Antibody Fv mutations against an acidic, helical face of a Eubacterium carrier domain

The surface this binder covers is largely acidic, with a small hydrophobic patch set among the charges. It belongs to a carrier domain-containing protein from Eubacterium sp. AF36-5BH; carrier domains are small helical proteins that hold reaction intermediates on a flexible arm. The binder is an antibody Fv with a heavy chain (HC) and a light chain (LC), each numbered sequentially from its first residue. Everything here, structures and binding outcomes alike, is computed; none of it has been measured.

Target sequence: MRRENAVDIKEGVIECIETIISEIVSGIVVDENTLISREIGIDSLGIVSLVLELEDKFEIDLDDYLADIRSCKDVKTLIEVVTKAKNS

Starting binder, HC then LC: VH: DVKLVESGGGLVKLGGSLKLSCAASGFTFSDYGMSWVRQTPEKRLELVATISKGGKLPYHPDTMKGRFTISRDNAKNTLYLQMSSLKSEDTALYYCARHYSKYSPLLAYWGQGTTLTVSS VL: DVVMTQTPLSLPVSLGDPASISCRSSQSFVDSNRINRLHWYLQKPGQSPKLLIYKLSERFSGVPDKFSGSGSGTDFTLKISRVEAEDQGVYFCSQHLGVKITFGGGTKLEIK

A model of the two together, with the target as the first chain:
Amino acid sequence: MRRENAVDIKEGVIECIETIISEIVSGIVVDENTLISREIGIDSLGIVSLVLELEDKFEIDLDDYLADIRSCKDVKTLIEVVTKAKNS
Amino acid sequence: DVKLVESGGGLVKLGGSLKLSCAASGFTFSDYGMSWVRQTPEKRLELVATISKGGKLPYHPDTMKGRFTISRDNAKNTLYLQMSSLKSEDTALYYCARHYSKYSPLLAYWGQGTTLTVSS
Amino acid sequence: DVVMTQTPLSLPVSLGDPASISCRSSQSFVDSNRINRLHWYLQKPGQSPKLLIYKLSERFSGVPDKFSGSGSGTDFTLKISRVEAEDQGVYFCSQHLGVKITFGGGTKLEIK
């Protein structure tokens, strides 16, 4: 079984973030350098929603990665955590 | 087969408290997230709370104003809903629901419900 | 908050006729990422809701192929190719965005 495309993981994580923030903010372009912060609409509730979106999108279990996810400062770091969880 | 049995409903006065339980069987309880959904007398369905499979990620909609607390005991295969400061609009049939799969939060399996009536 | 609006509220149908139920969301569902969030339930008289269609168009286990779901953007449709007495009940559409789950108001299908 070949490894899933790395571009697909990056793209999918960005889509999950866009989904979460779409109700709160507009005009934000999300890329891997975007900071994960309350100012773009991701507070503690937003993190819970983000975890659920990621689990659904990638069909992965993130229960063991919650602390890592809560400490992510930017989208790039979150992509790394999701990649690690998907490959485990 | 998936089986969900709610209990603990009843008649409660305004401002009162009540704890609902949902006994789960027929699947590995700790592998799935769970939710409470209520059906009002007008037959509308509303999410009340959701909790992740490990119990680490509880969620309650803003309309519950922190009056409701979802929890689970995976050793007892039981989901709970602690309700307080009850209002007349909380009168409803309360369903326990299991998520579709280990990864998907859609509500695939529902119990038969337990009725809460809030009276003045 | 996404509002799901169902039409019609009441749908009397002759036995054996097709039926069509509409659901509209207050927010547009963009591309394939969002279609996984639109579901349909049937609540038969005296029963709890049962999952019928999930992820827009996938039939849940045991659901006959006379039920089909479709749609895009804000507009979604459940079709029943040939209505039988056992199909009577209230049909609900539902969607989720993260932790937020909302339901349509329901469509009551009855044999006239």

On the target, E15, T19, S22 and E23 lie on one helix, and V48, V51, L52 and E53 on another. A loop carries E59, I60, D61 and D63, and L66 sits on a helix beyond it. In the starting model, HC L57 packs against V48, V51 and L66, HC K53 pairs with D61, and HC Y103 lies on E59 and I60. From the light chain, K100 pairs with E23, R37 with E53, and N33 hydrogen-bonds to T19. LC V99 covers S49 and L52, while the backbone of LC G98 hydrogen-bonds to E53. LC D1 and D31 sit near target acids, E23 and E15, a like-charge arrangement. Each candidate below is compared with the reference, meaning the best design so far.

1. HC P105Y. The P105Y candidate should bind the target about as well as the reference. P105, in CDR-H3, only grazes target D56; Y105 packs on L52 instead. The aromatic ring probably gains some hydrophobic contact, but with no predicted net benefit. The reference keeps P105.

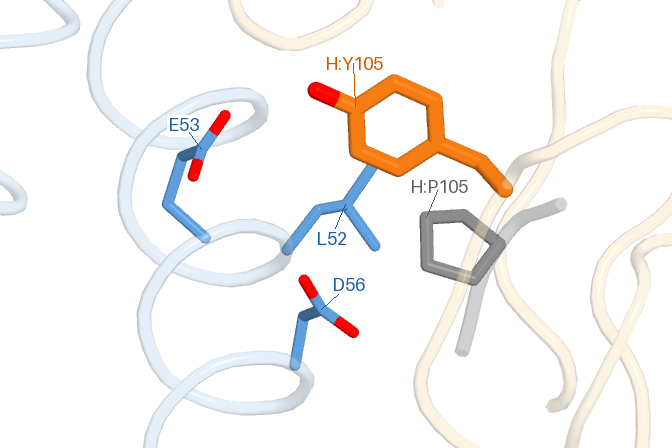
HC P105Y beside target L52, E53 and D56, with the old side chain in gray, the new one in orange and target residues in blue. Each close-up shows one of several predicted models, with close polar atoms joined by dashes; the text counts only contacts that most of the models share.

2. HC P58T. This mutation is expected to improve binding. P58, in CDR-H2, has no steady contact with the target, and T58 makes only a slight one with V48. As the sole change, T58 earns the credit, but so small a contact does not explain the gain. The reference now carries T58.

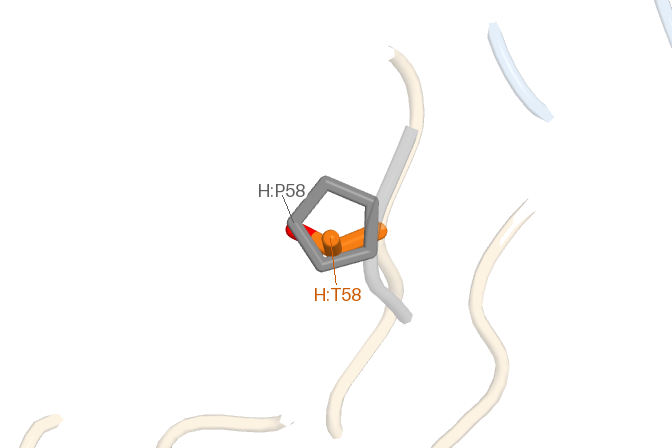
HC P58T, with no target residue close enough to be drawn.

3. HC K53R with HC S104P. Entry for this pair; relative to the reference, predicted binding deteriorates sharply. Beforehand, K53 lightly touches D61 and D63, and S104 lightly touches D56. The model finds no reliable placement for the candidate, so its new contacts cannot be read. Arginine keeps the positive charge, so charge alone does not account for the loss, and the two mutations cannot be separated. The reference keeps K53 and S104.

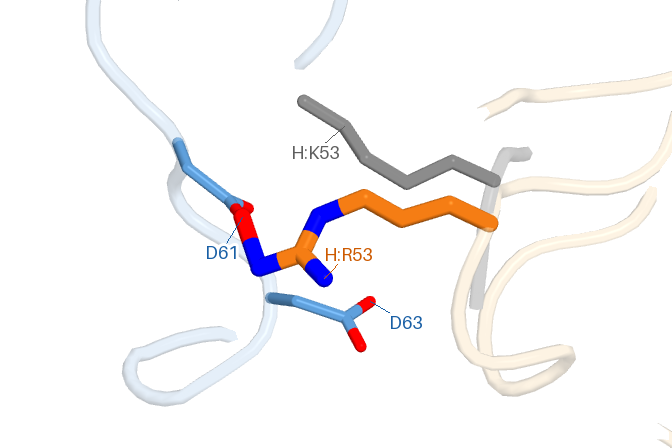
HC K53R beside target D61 and D63.

4. HC S101T, LC D31N and LC V99P. When the three are introduced into the reference, predicted binding to the target is improved. T101, like S101, has no steady target contact. N31 lightly touches T19, where D31 had no steady contact. P99 still packs on V48, S49 and L52, but gives up L45 and a backbone hydrogen bond to S49. Elsewhere HC K56 reaches D63, LC R34 pairs with E23, and LC R37 adds D56. Removing a negative charge at position 31 plausibly suits this acidic surface, though no single mutation can claim the gain. All three enter the reference.

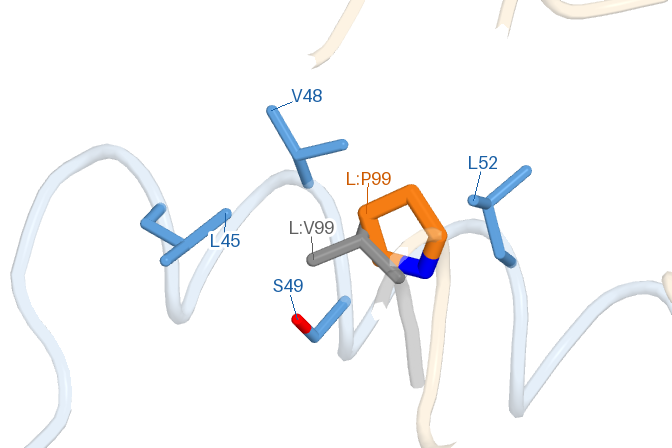
LC V99P beside target L45, V48, S49 and L52.

5. LC Q27Y, LC R37P and LC P99D. The triple candidate should bind the target far less tightly than the reference. The reference has Q27 packed on E23, R37 paired with E53 and D56, and P99 on V48, S49 and L52. No dependable pose emerges for the replacements. A charged D99 is probably a poor match for V48 and L52, but the shares of the three are unknown. The reference is unchanged.

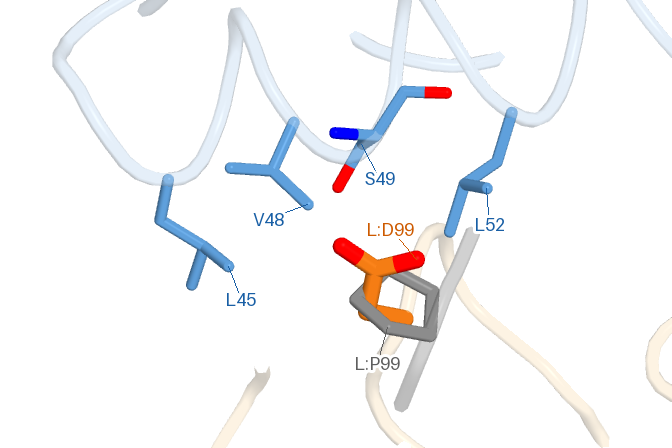
LC P99D laid onto the earlier design's pose, beside target L45, V48, S49 and L52.

6. HC G54N, HC K56E and HC Y103F. Together these are expected to weaken binding. N54 packs on D63, which G54 only brushes, and K53 gains salt bridges with D61 and D63. Against that, E56 keeps L66 but loses D63, and F103 loses the side-chain hydrogen bond that Y103 makes to the backbone of E59. Placing a negative charge at position 56, near target acids, is a likely cost, though the trio is not resolved. The reference stays as it was.

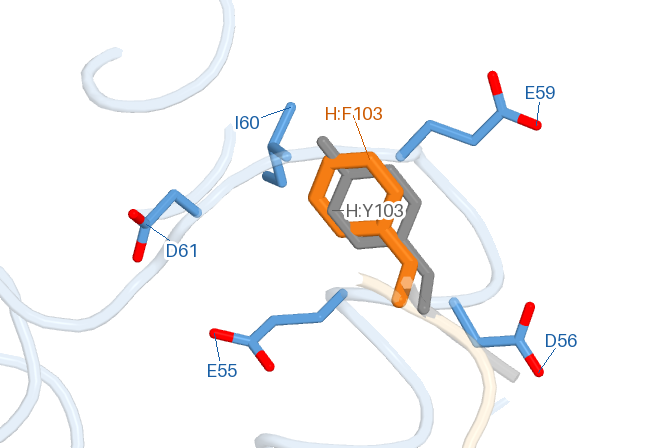
HC Y103F beside target E55, D56, E59, I60 and D61.

7. LC H96Q. Entry for H96Q; relative to the reference, predicted binding improves. Neither H96 nor Q96, in CDR-L3, steadily touches the target. Contacts shift elsewhere: HC K53 pairs with D61, HC P105 packs on D56 and LC R34 hydrogen-bonds to S22, while HC K56 leaves D63 and HC Y103 loses E55 and its hydrogen bond to E59. The mutation stands alone, so the gain is its own, but this mixed exchange does not show why. Q96 joins the reference.

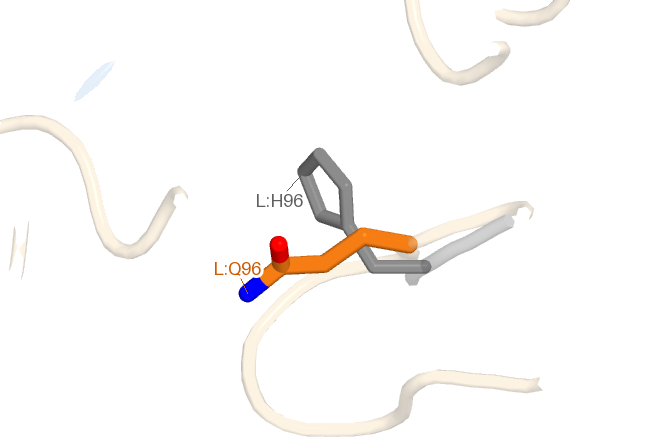
LC H96Q, with no target residue close enough to be drawn.

8. HC L57Q with LC N31V. When both are introduced into the reference, predicted binding to the target is weakened. Q57 packs on the same V48, V51 and L66 as L57, and V31 grazes T19 just as N31 does. The contact lists therefore hardly differ; a polar glutamine against hydrophobic neighbors is a reasonable suspect, not an isolated one. L57 and N31 remain in the reference.

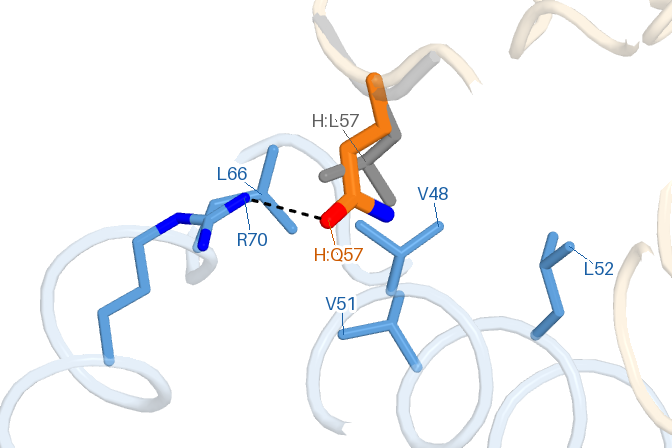
HC L57Q beside target V48, V51, L52, L66 and R70.

9. LC G98W. The G98W candidate should bind the target much less tightly than the reference. The backbone of G98 hydrogen-bonds to E53; with W98 that bond is gone, and the new side chain merely skims S49. HC K56 regains D63 and LC P99 regains L45, without rescuing the prediction. Tryptophan is probably too bulky where glycine lets the backbone come close. G98 stays in the reference.

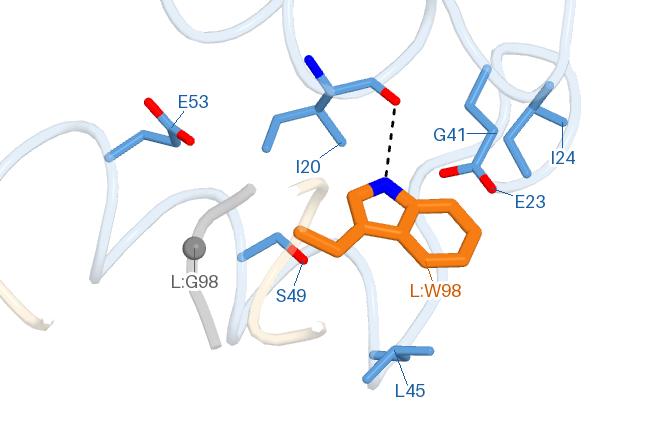
LC G98W beside target I20, E23, I24, G41, L45, S49 and E53.

10. LC L97H. This mutation is expected to weaken binding. L97 lightly touches T19, I20, E23, S49 and E53; H97 exchanges that spread for one hydrogen bond to E23. LC R37 gains D56, but HC K56 loses a hydrogen bond to the backbone of D63 and LC R34 its packing on T19. Losing leucine's hydrophobic side chain may cost more than the new polar contact returns. The reference retains L97.

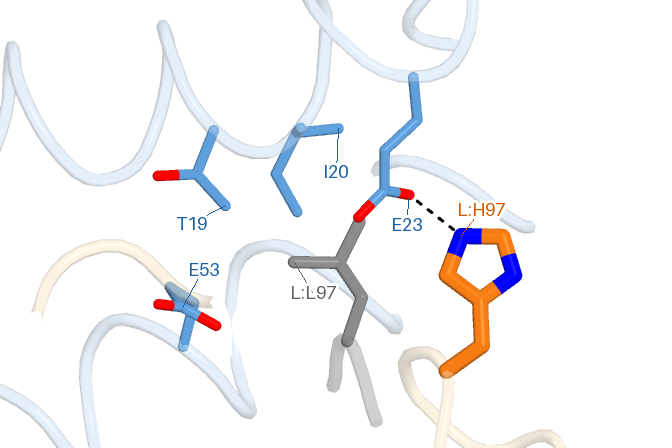
LC L97H beside target T19, I20, E23 and E53.

11. LC K100P. Entry for K100P; relative to the reference, predicted binding deteriorates severely. K100 forms a salt bridge with E23. The proline version has no trustworthy pose, but proline carries no charge and cannot replace that pairing, which probably accounts for at least part of the loss. With only one mutation, the effect belongs to position 100. K100 is kept.

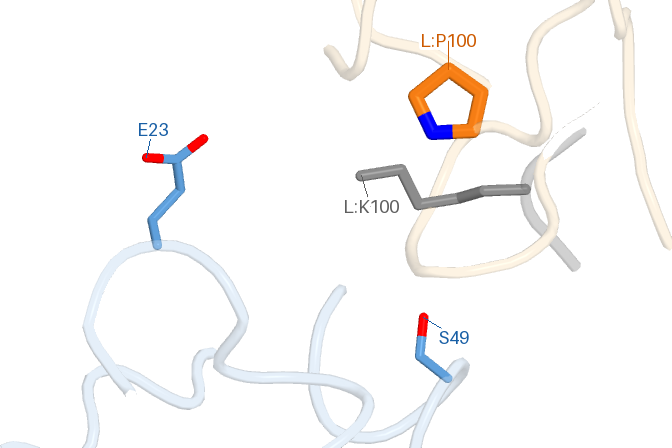
LC K100P beside target E23 and S49.

12. HC L57E, LC G98R and LC P99H. When these are introduced into the reference, predicted binding to the target is greatly weakened. They replace L57 on V48, V51 and L66, the G98 backbone hydrogen bond to E53, and P99 on S49 and L52. The candidate's own contacts cannot be modelled with confidence. A negative E57 against a hydrophobic patch is a likely problem, but blame cannot be divided. The reference is retained.

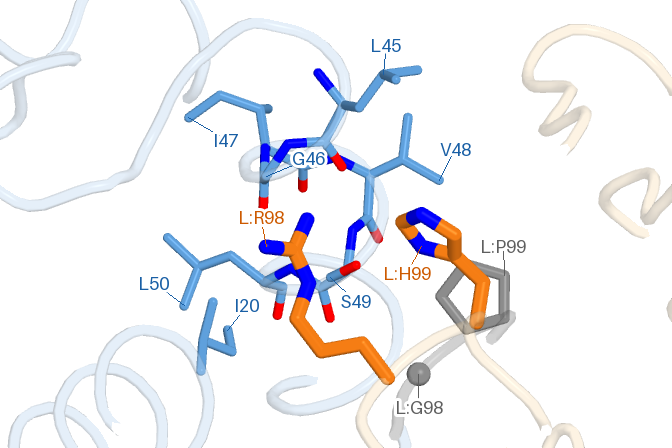
LC G98R and LC P99H laid onto the earlier design's pose, beside target I20, L45, G46, I47, V48, S49 and L50.

13. HC Y103L, LC R34S and LC R37Y. The triple candidate should bind the target far less tightly than the reference. Before the change, Y103 packs on E59 and I60, R34 packs on T19 and hydrogen-bonds to S22, and R37 pairs with E53. Afterwards the model is too uncertain to show what replaces them. Loss of R34's positive charge on an acidic surface may contribute, but the mutations are not separated. None is adopted.

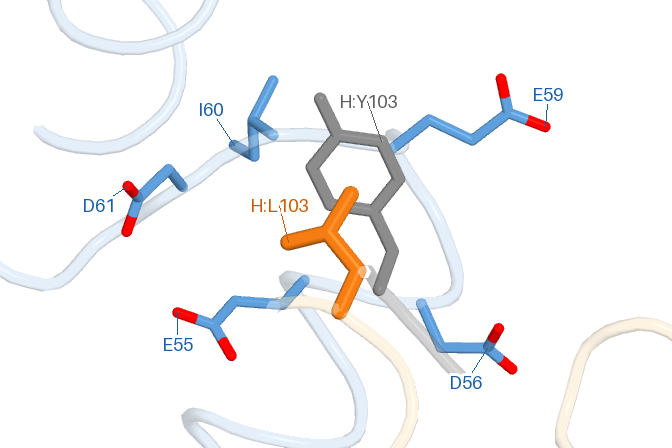
HC Y103L beside target E55, D56, E59, I60 and D61.

14. HC S52N with LC R37S. The pair is expected to improve binding. N52 hydrogen-bonds to D63, which S52 only brushes, while S37 abandons the salt bridge to E53. The backbone of LC V2 gains a hydrogen bond to E23 and LC N33 packs on T19, though LC R34 no longer does. Asparagine's longer polar side chain plausibly helps it engage D63, but the improvement belongs to the pair. Both mutations enter the reference.

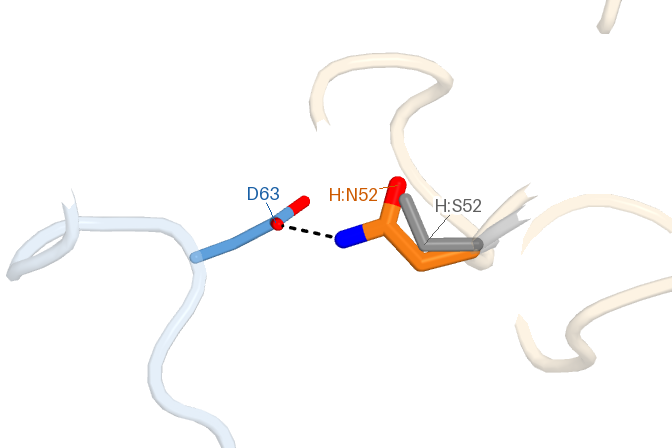
HC S52N beside target D63.

15. HC T50K, HC T58P and LC R34Y. Entry for this trio; relative to the reference, predicted binding deteriorates drastically. T50 lightly touches L52, T58 lightly touches V48, and R34 hydrogen-bonds to S22 and packs on E23. No new contacts can be assigned reliably. Tyrosine lacks arginine's positive charge beside E23, one possible cost among three changes. The reference stands.

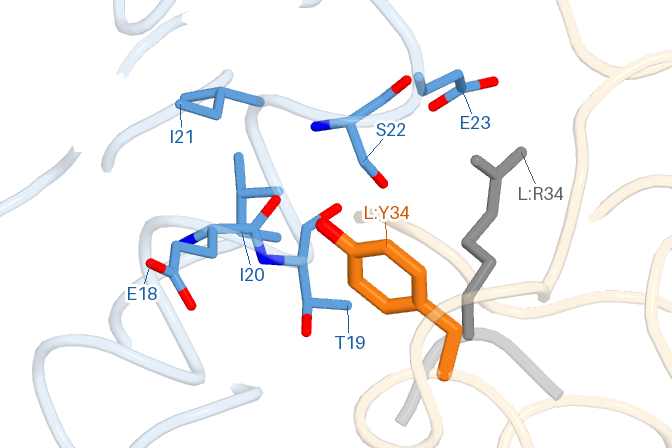
LC R34Y laid onto the earlier design's pose, beside target E18, T19, I20, I21, S22 and E23.

The overall best is therefore the candidate from entry 14, predicted to bind far better than the starting design. It carries HC S52N, P58T and S101T, and LC D31N, R37S, H96Q and V99P.

Final binder, HC then LC: VH: DVKLVESGGGLVKLGGSLKLSCAASGFTFSDYGMSWVRQTPEKRLELVATINKGGKLTYHPDTMKGRFTISRDNAKNTLYLQMSSLKSEDTALYYCARHYTKYSPLLAYWGQGTTLTVSS VL: DVVMTQTPLSLPVSLGDPASISCRSSQSFVNSNRINSLHWYLQKPGQSPKLLIYKLSERFSGVPDKFSGSGSGTDFTLKISRVEAEDQGVYFCSQQLGPKITFGGGTKLEIK

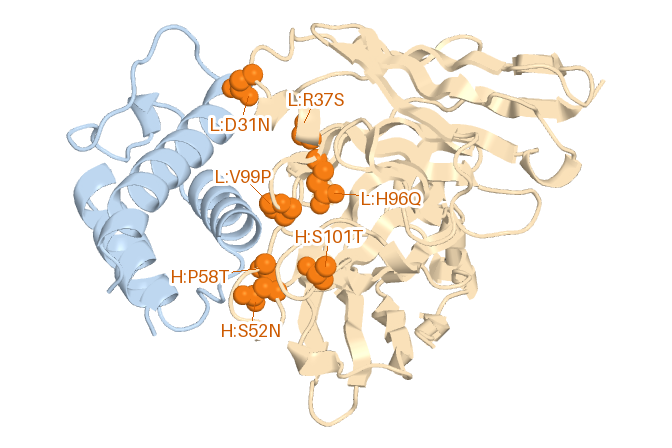
The whole final complex, with the target in pale blue, the binder in pale orange and the side chains changed from the start as orange spheres.

What this target wants, as far as the predictions favor anything, is positive or polar side chains facing its acids and a compact hydrophobic contact between them. LC K100 is the clearest charged position: it pairs with E23, and its replacement alone is very costly. HC K53 pairs with D61, and LC R34 sits by S22 and E23; changes at both fare badly, but only in combinations. LC R37 looks dispensable, since serine is tolerated there alongside HC N52, which adds a hydrogen bond to D63.

For the hydrophobic patch, the predictions favor leucine at HC 57 and proline at LC 99, against V48 and its neighbors; polar or charged substitutes appear only in weakened combinations. LC L97 is better left as leucine. LC G98 should stay small so that its backbone can meet E53. HC Y103 is worth keeping for E59 and I60, though its replacements were never tested alone. HC T58 and LC Q96 are favored for reasons the contacts do not reveal. Best avoided are added negative charge facing the acids, bulk at LC 98, and the loss of LC K100.